The target is a carboxymuconolactone decarboxylase family protein from Actinomycetota.

Target sequence: MREALAALRPAVQRHPGPVRDNRPQAPNTMETFAHHPDLARAFFTFNGHVLFGTTLTARHRQILVLRVATRRKAAYVWAQHVFLARDAGLTDEEIARIAFGPQAPFVDTVERALLRAVDELIDDGAISDETWHMLEAKLGVRQLLDVIFTVGCYETTSWFFRSVEVEVDPGQTE

Starting minibinder: MSILEELKFAVKATFEIAELDFESFIANTKDPEKGEAMKKLRKESREAYEKVKNSEDIAELYKTLIILEKIHKKLMSLV

The two are predicted to dock like this:
Amino acid sequence: MREALAALRPAVQRHPGPVRDNRPQAPNTMETFAHHPDLARAFFTFNGHVLFGTTLTARHRQILVLRVATRRKAAYVWAQHVFLARDAGLTDEEIARIAFGPQAPFVDTVERALLRAVDELIDDGAISDETWHMLEAKLGVRQLLDVIFTVGCYETTSWFFRSVEVEVDPGQTE
Amino acid sequence: MSILEELKFAVKATFEIAELDFESFIANTKDPEKGEAMKKLRKESREAYEKVKNSEDIAELYKTLIILEKIHKKLMSLV
Repeated sequence: MREALAALRPAVQRHPGPVRDNRPQAPNTMETFAHHPDLARAFFTFNGHVLFGTTLTARHRQILVLRVATRRKAAYVWAQHVFLARDAGLTDEEIARIAFGPQAPFVDTVERALLRAVDELIDDGAISDETWHMLEAKLGVRQLLDVIFTVGCYETTSWFFRSVEVEVDPGQTE
Repeated sequence: MSILEELKFAVKATFEIAELDFESFIANTKDPEKGEAMKKLRKESREAYEKVKNSEDIAELYKTLIILEKIHKKLMSLV
């Protein structure tokens, strides 16, 4: 498992790792992955890009991930990624707007389109032409690919955590 | 998937995450002043959640989610 966890570091790191130890932990997830280390290595390579190598801003990444967590009712994903959203500078109101969804009063058109993209990928399996056009106003092809694959990564993560009944562990003291 | 069900999820998840942290941090803090501040915040969190745990009012759930996020963030600033 130590070698598989090393795969979380992407070849091109664009975002720092977590800065505090008082974050929720996933011991059941690591124990389950230990049964299948080849899968763990492959998944951590992918997840490491989505978290630390993505061409999206940390803010946009967290909008996508938290939206998937609400749509899939993945409490563990929500718990972990609220901390990453705060690190990315999202306010409490902005986090609540993600749970509300694309009809929430967002000022930014591209961020509303990110919420729509998550919902369309979940519901329809594709981003609509209208939503894609709105995203293209600010995002290039690499960012648009990172949108799709970030949603896919956290769909899979949400299915996994819910299927193995991962419980949220409390944060640790300093 | 409805706005109502997504907000109910987020309210409950936010409250339950905070409850785990409250229990752990109150049990482990050695500073009595911080311990009392944490207990006060826990009471506020529980009162806010109790008002809405059976609610189907979207506006009420949304406003309470913001309150619960603020309370949890304030708890985390004490540790």

All structures and binding effects here come from computation, not measurement.

If L to F at position 7 and E to K at position 69 are engineered into this binder, the target is predicted to find it a far looser partner. In the parent sequence, L7 on helix 1 rests against target A99 and F100, and E69 on helix 3 forms a salt bridge with target R86. The mutant cannot be placed reliably, so crowding by the ring and repulsion between lysine and R86 are only possible causes.

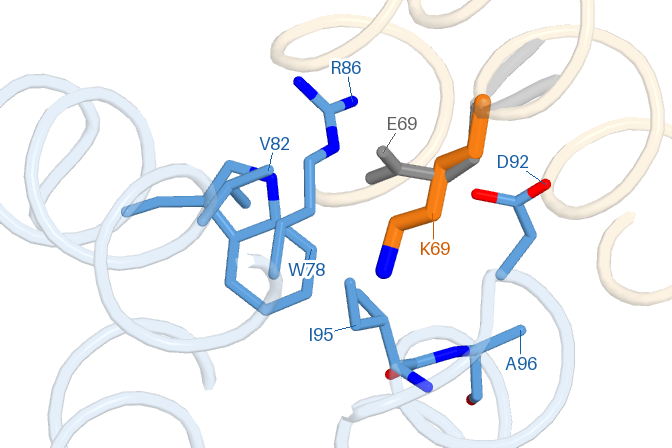
E to K at position 69, overlaid on the parent's pose near target R86 and D92, with the old side chain gray, the new one orange and target residues blue. Only one of the repeated predictions is pictured each time, with dashes for its possible hydrogen bonds; the text counts only contacts that most of the models share.

Under F to Y at position 9 and L to K at position 20, predicted affinity drops steeply. On helix 1, F9 nestles among target T70, K73, A74, A75 and W78, while L20 touches target V168. No dependable complex emerges. The added hydroxyl may be hard to bury, though the edits are not separated.

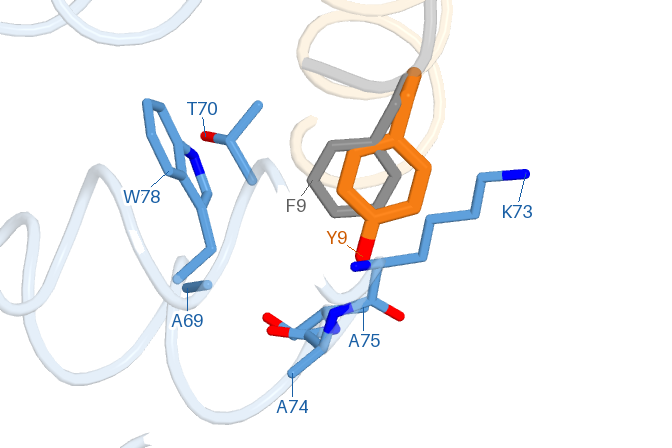
F to Y at position 9, among target T70, K73, A74, A75 and W78.

Bottom line on F to Y at position 9 with M to I at position 76: much poorer predicted binding. The parent's M76, late in helix 3, lies against target N22 and F83, and the mutant's placement is uncertain. Both Y9 mutants fare badly, which casts suspicion on tyrosine without isolating it.

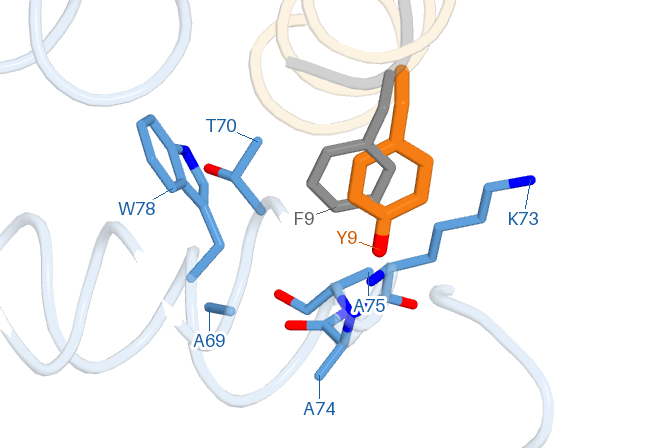
F to Y at position 9, with target A69, T70 and W78 nearby.

With L to F at position 65, the target is expected to find the binder a far looser partner. L65 on helix 3 meets target A96, and the mutant has no convincing bound arrangement. A rigid ring may be too bulky so close to the target helix.

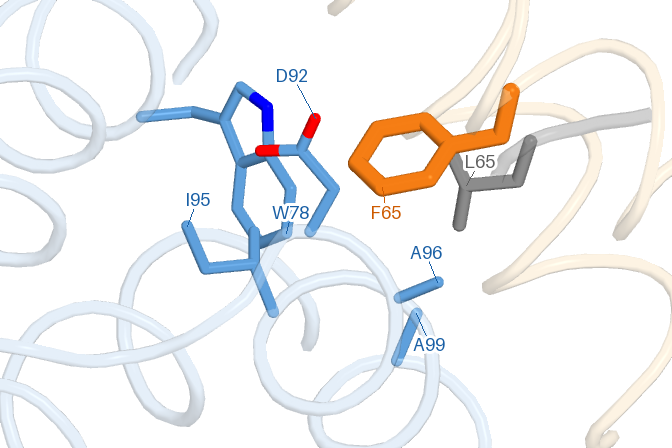
L to F at position 65, near target W78, I95 and A96.

Under I to D at position 17, computed affinity goes up. I17 on helix 1 leans on target A79; aspartate keeps that contact and adds a salt bridge to target R23. Binder D21 also pairs with R23, and binder A13 and S24 reach target W78 and P24, respectively. Pairing acids with the arginine plausibly outweighs the loss of binder H72's hydrogen bond to target R86 and binder M76's contact with target N22. This mutant becomes the parent sequence.

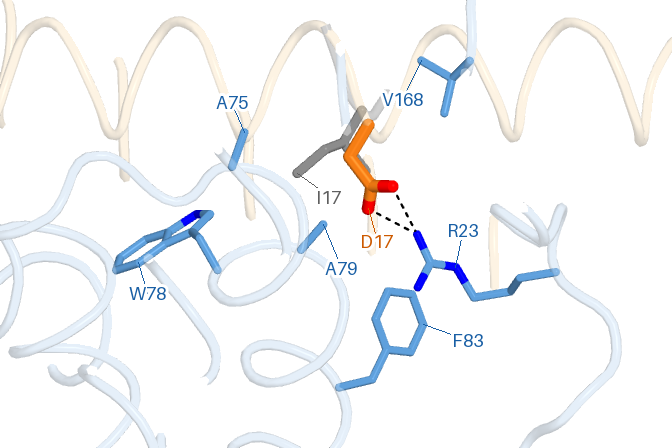
I to D at position 17, near target R23 and A79.

Bottom line on M to S at position 1 with E to V at position 69: improved binding in the model. At the binder's N terminus, M1's packing against target R71 and K73 gives way to a serine hydrogen bond with that lysine. V69 gives up the salt bridge to target R86 but hydrogen-bonds to it through the backbone, and lies against target D92 and I95. Removing a negative charge beside D92 may help, although neither edit can be credited alone. Both join the parent sequence.

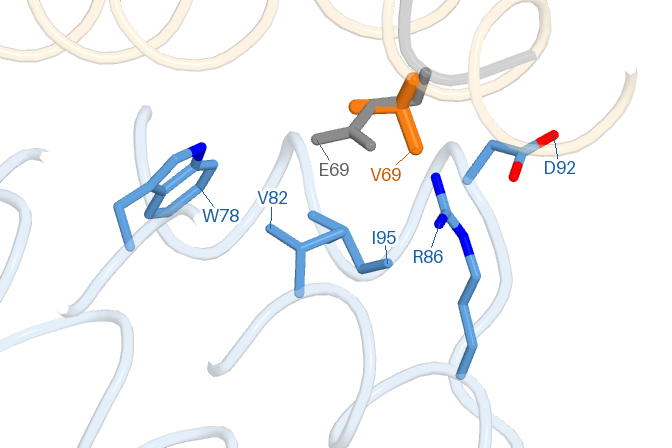
E to V at position 69, near target R86, D92 and I95.

If D to E at position 17 and L to Y at position 65 are introduced, the predicted result is a far looser partner. The parent's contacts, D17 with target R23 and A79 and L65 with target A96, cannot be followed into a reliable mutant structure. Another aromatic at position 65 fits the crowding idea, but the longer acid could also contribute.

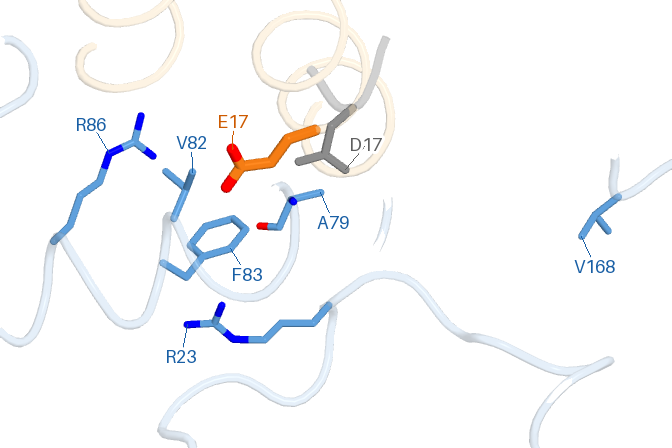
D to E at position 17, near target R23, A79 and F83.

Under D to N at position 17 and Y to H at position 62, modelled affinity falls sharply. Neutral N17 still touches target A79, but neither it nor binder D21 forms a salt bridge with target R23. On helix 3, Y62 covers target A96, R97 and F100, whereas the smaller histidine misses R97. Lost charge pairing and lost packing may both matter.

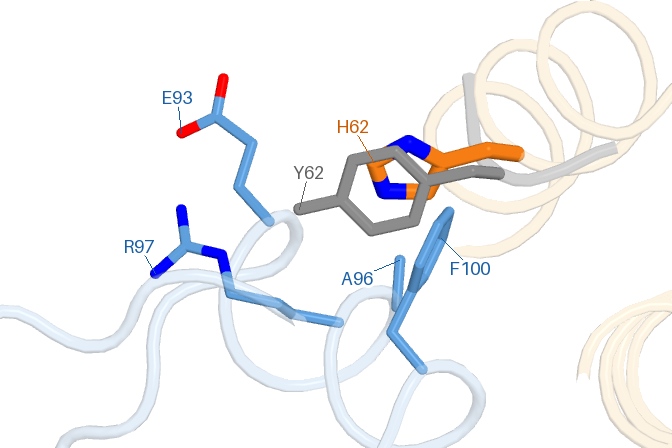
Y to H at position 62, near target A96, R97 and F100.

Bottom line on E to D at position 5 with L to A at position 20: predicted binding is essentially unaffected. Either acid at position 5 only grazes target K73. Alanine gives up L20's contact with target V168, which suggests that this contact is worth little. Neither edit is kept.

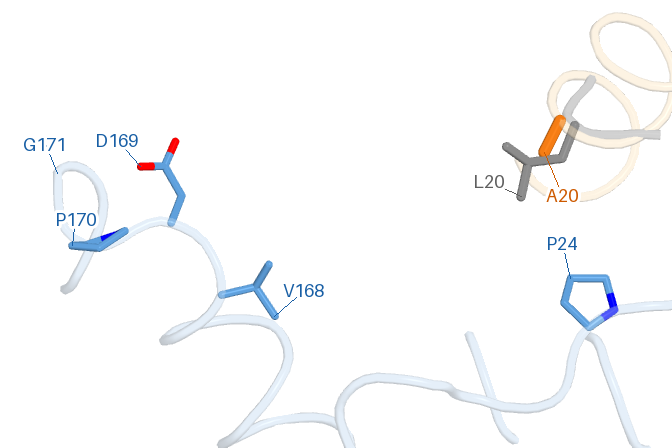
L to A at position 20, near target P24 and V168.

With L to N at position 20, the target is expected to find much the same partner. Asparagine leaves target V168 and just brushes target P24, again implying that this position needs no large hydrophobic side chain. The parent sequence keeps L20.

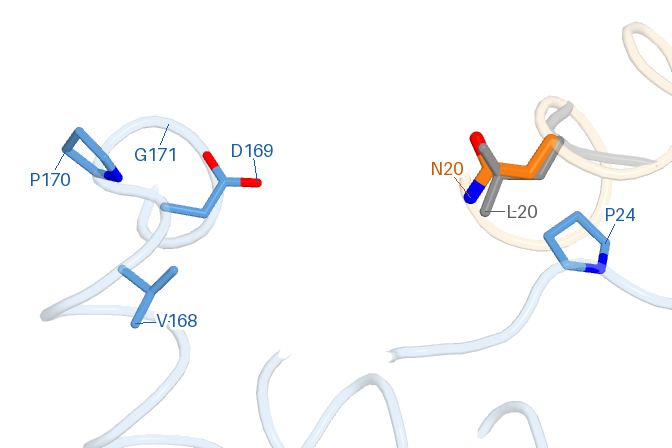
L to N at position 20, near target P24, V168 and P170.

Under I to V at position 3, computed affinity holds about steady. Valine is one carbon smaller but still reaches target F100 from the start of helix 1, which appears to be enough. The edit is not carried forward.

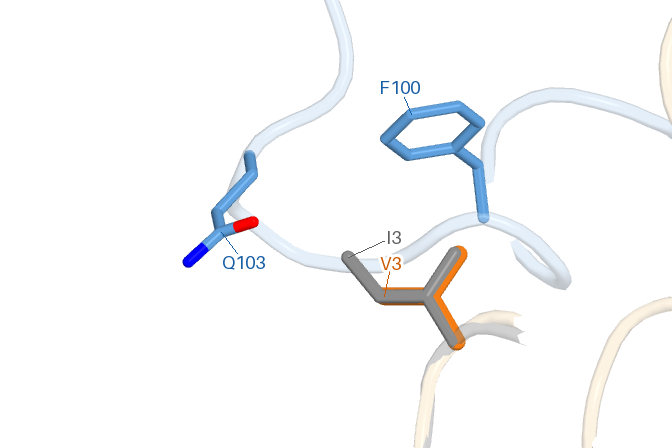
I to V at position 3, beside target F100 and Q103.

Bottom line on I to N at position 66: much poorer computed binding. I66 on helix 3 sits against target E93 and A96, while asparagine only skims those residues and target D92. Despite the nearby acids, this spot seems to need nonpolar packing that an amide cannot supply.

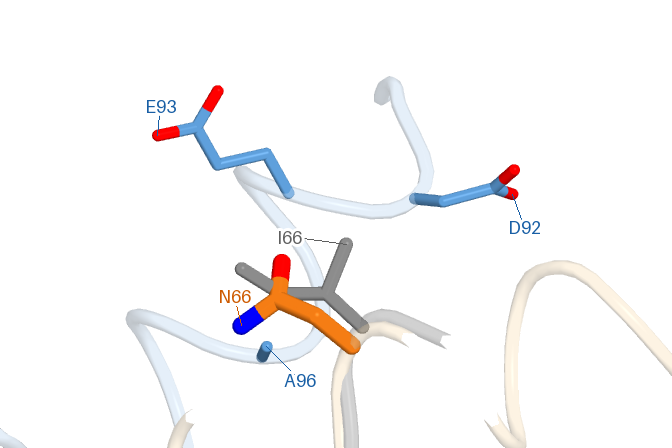
I to N at position 66, near target D92, E93 and A96.

If I to L at position 3 and F to L at position 9 are built in, the target is predicted to hold the binder far more loosely. The parent's I3 touches target F100, and its F9 fills the site between target T70 and W78. Leucine may fill that site poorly, but with paired edits and no trustworthy mutant structure the cause stays open.

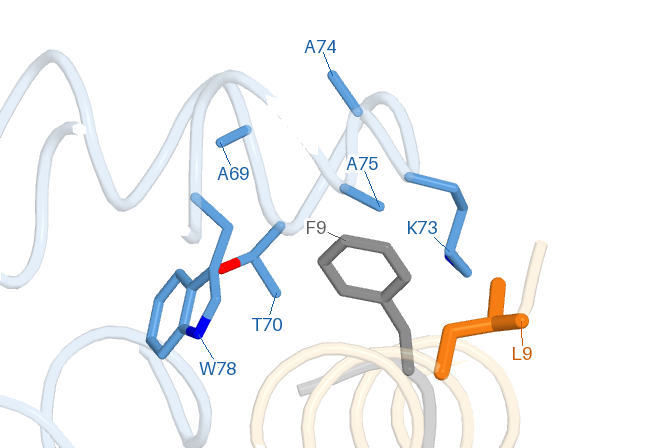
F to L at position 9, overlaid on the parent's pose near target T70, A74 and W78.

Under S to N at position 77, predicted affinity hardly moves. S77, near the end of helix 3, has no lasting contact with the target, and asparagine makes only a glancing one with target R20. The parent sequence retains serine.

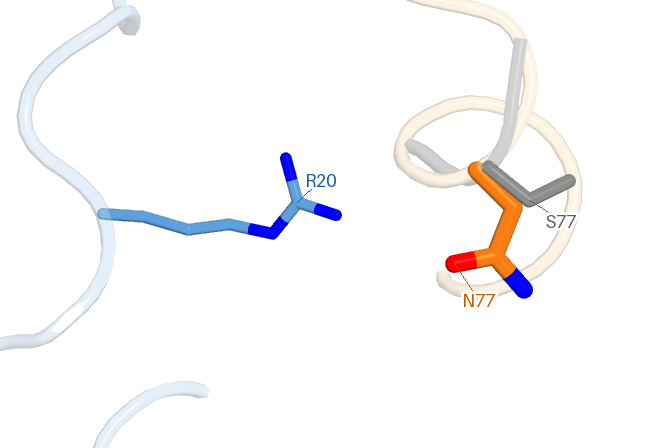
S to N at position 77, beside target R20.

Bottom line on F to S at position 9 with A to P at position 10: far poorer modelled binding. Of F9's target contacts, serine keeps only K73. P10 retains alanine's contact with target W78 and adds target T70 and A99, and binder L65 also reaches W78. These gains apparently cannot replace the ring, and proline may also strain helix 1.

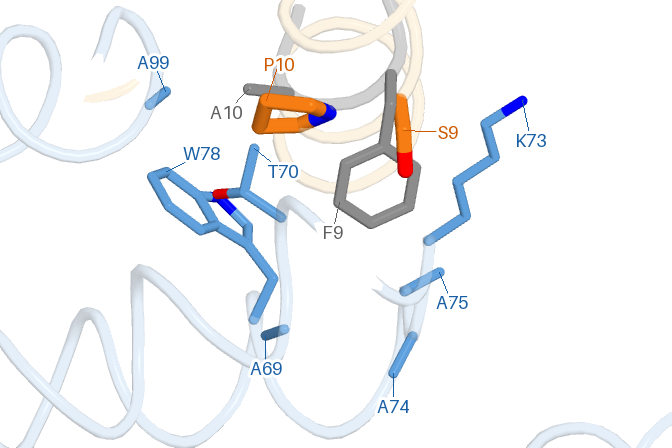
F to S at position 9 and A to P at position 10, near target T70, K73, W78 and A99.

With I to V at position 3 and Y to R at position 62, the target is predicted to find a looser partner. V3 now scarcely meets target F100. R62 lies against F100 and hydrogen-bonds to its backbone, but lacks tyrosine's contacts with target A96 and R97. Binder I58, I66 and V69 also lose target F100, E93 and I95, respectively, although some contacts form elsewhere. Since V3 alone is tolerated, arginine is the likelier cause.

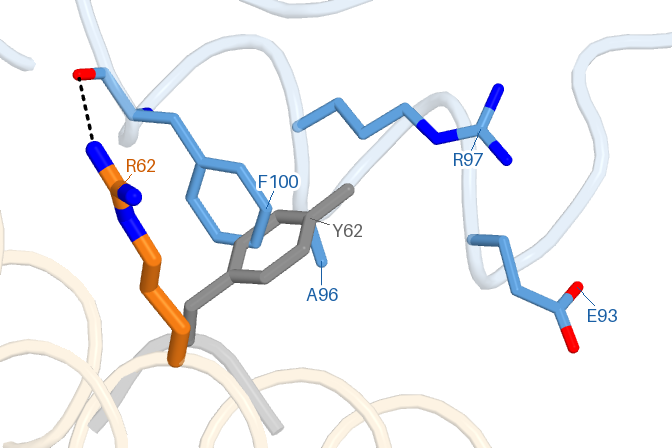
Y to R at position 62, near target A96, R97 and F100.

The best design overall carries M to S at position 1, I to D at position 17 and E to V at position 69, and is predicted to bind far better than the start.

Final sequence: SSILEELKFAVKATFEDAELDFESFIANTKDPEKGEAMKKLRKESREAYEKVKNSEDIAELYKTLIILVKIHKKLMSLV

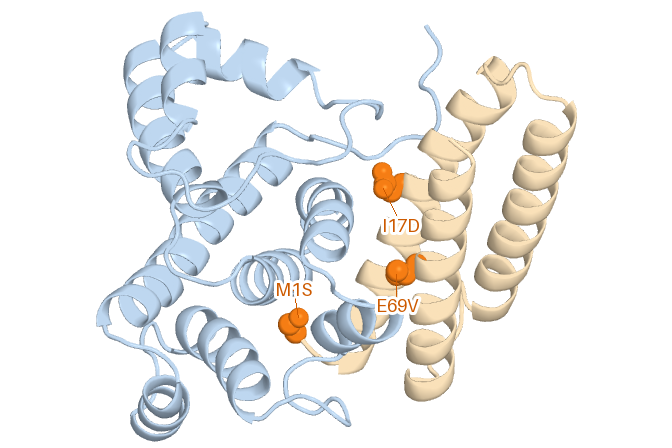
The final complex, with the target pale blue, the binder pale orange and side chains that differ from the start as orange spheres.

On binder helix 1, the predictions favor phenylalanine at position 9, between target T70 and W78, and aspartate at position 17, which joins binder D21 in pairing with target R23. On helix 3, they favor tyrosine at position 62 and aliphatic side chains at 65 and 66, all gathered around target A96. Valine at 69, beside target D92 and I95, is favored together with serine at 1. Binder positions 5, 20 and 77 tolerate the edits tried, and position 3 accepts valine.

The predictions argue most directly against an aromatic ring at 65 and a polar amide at 66. From paired edits, they also discourage replacing binder F9, D17 or Y62, putting proline at 10, and combining phenylalanine at 7 with lysine at 69.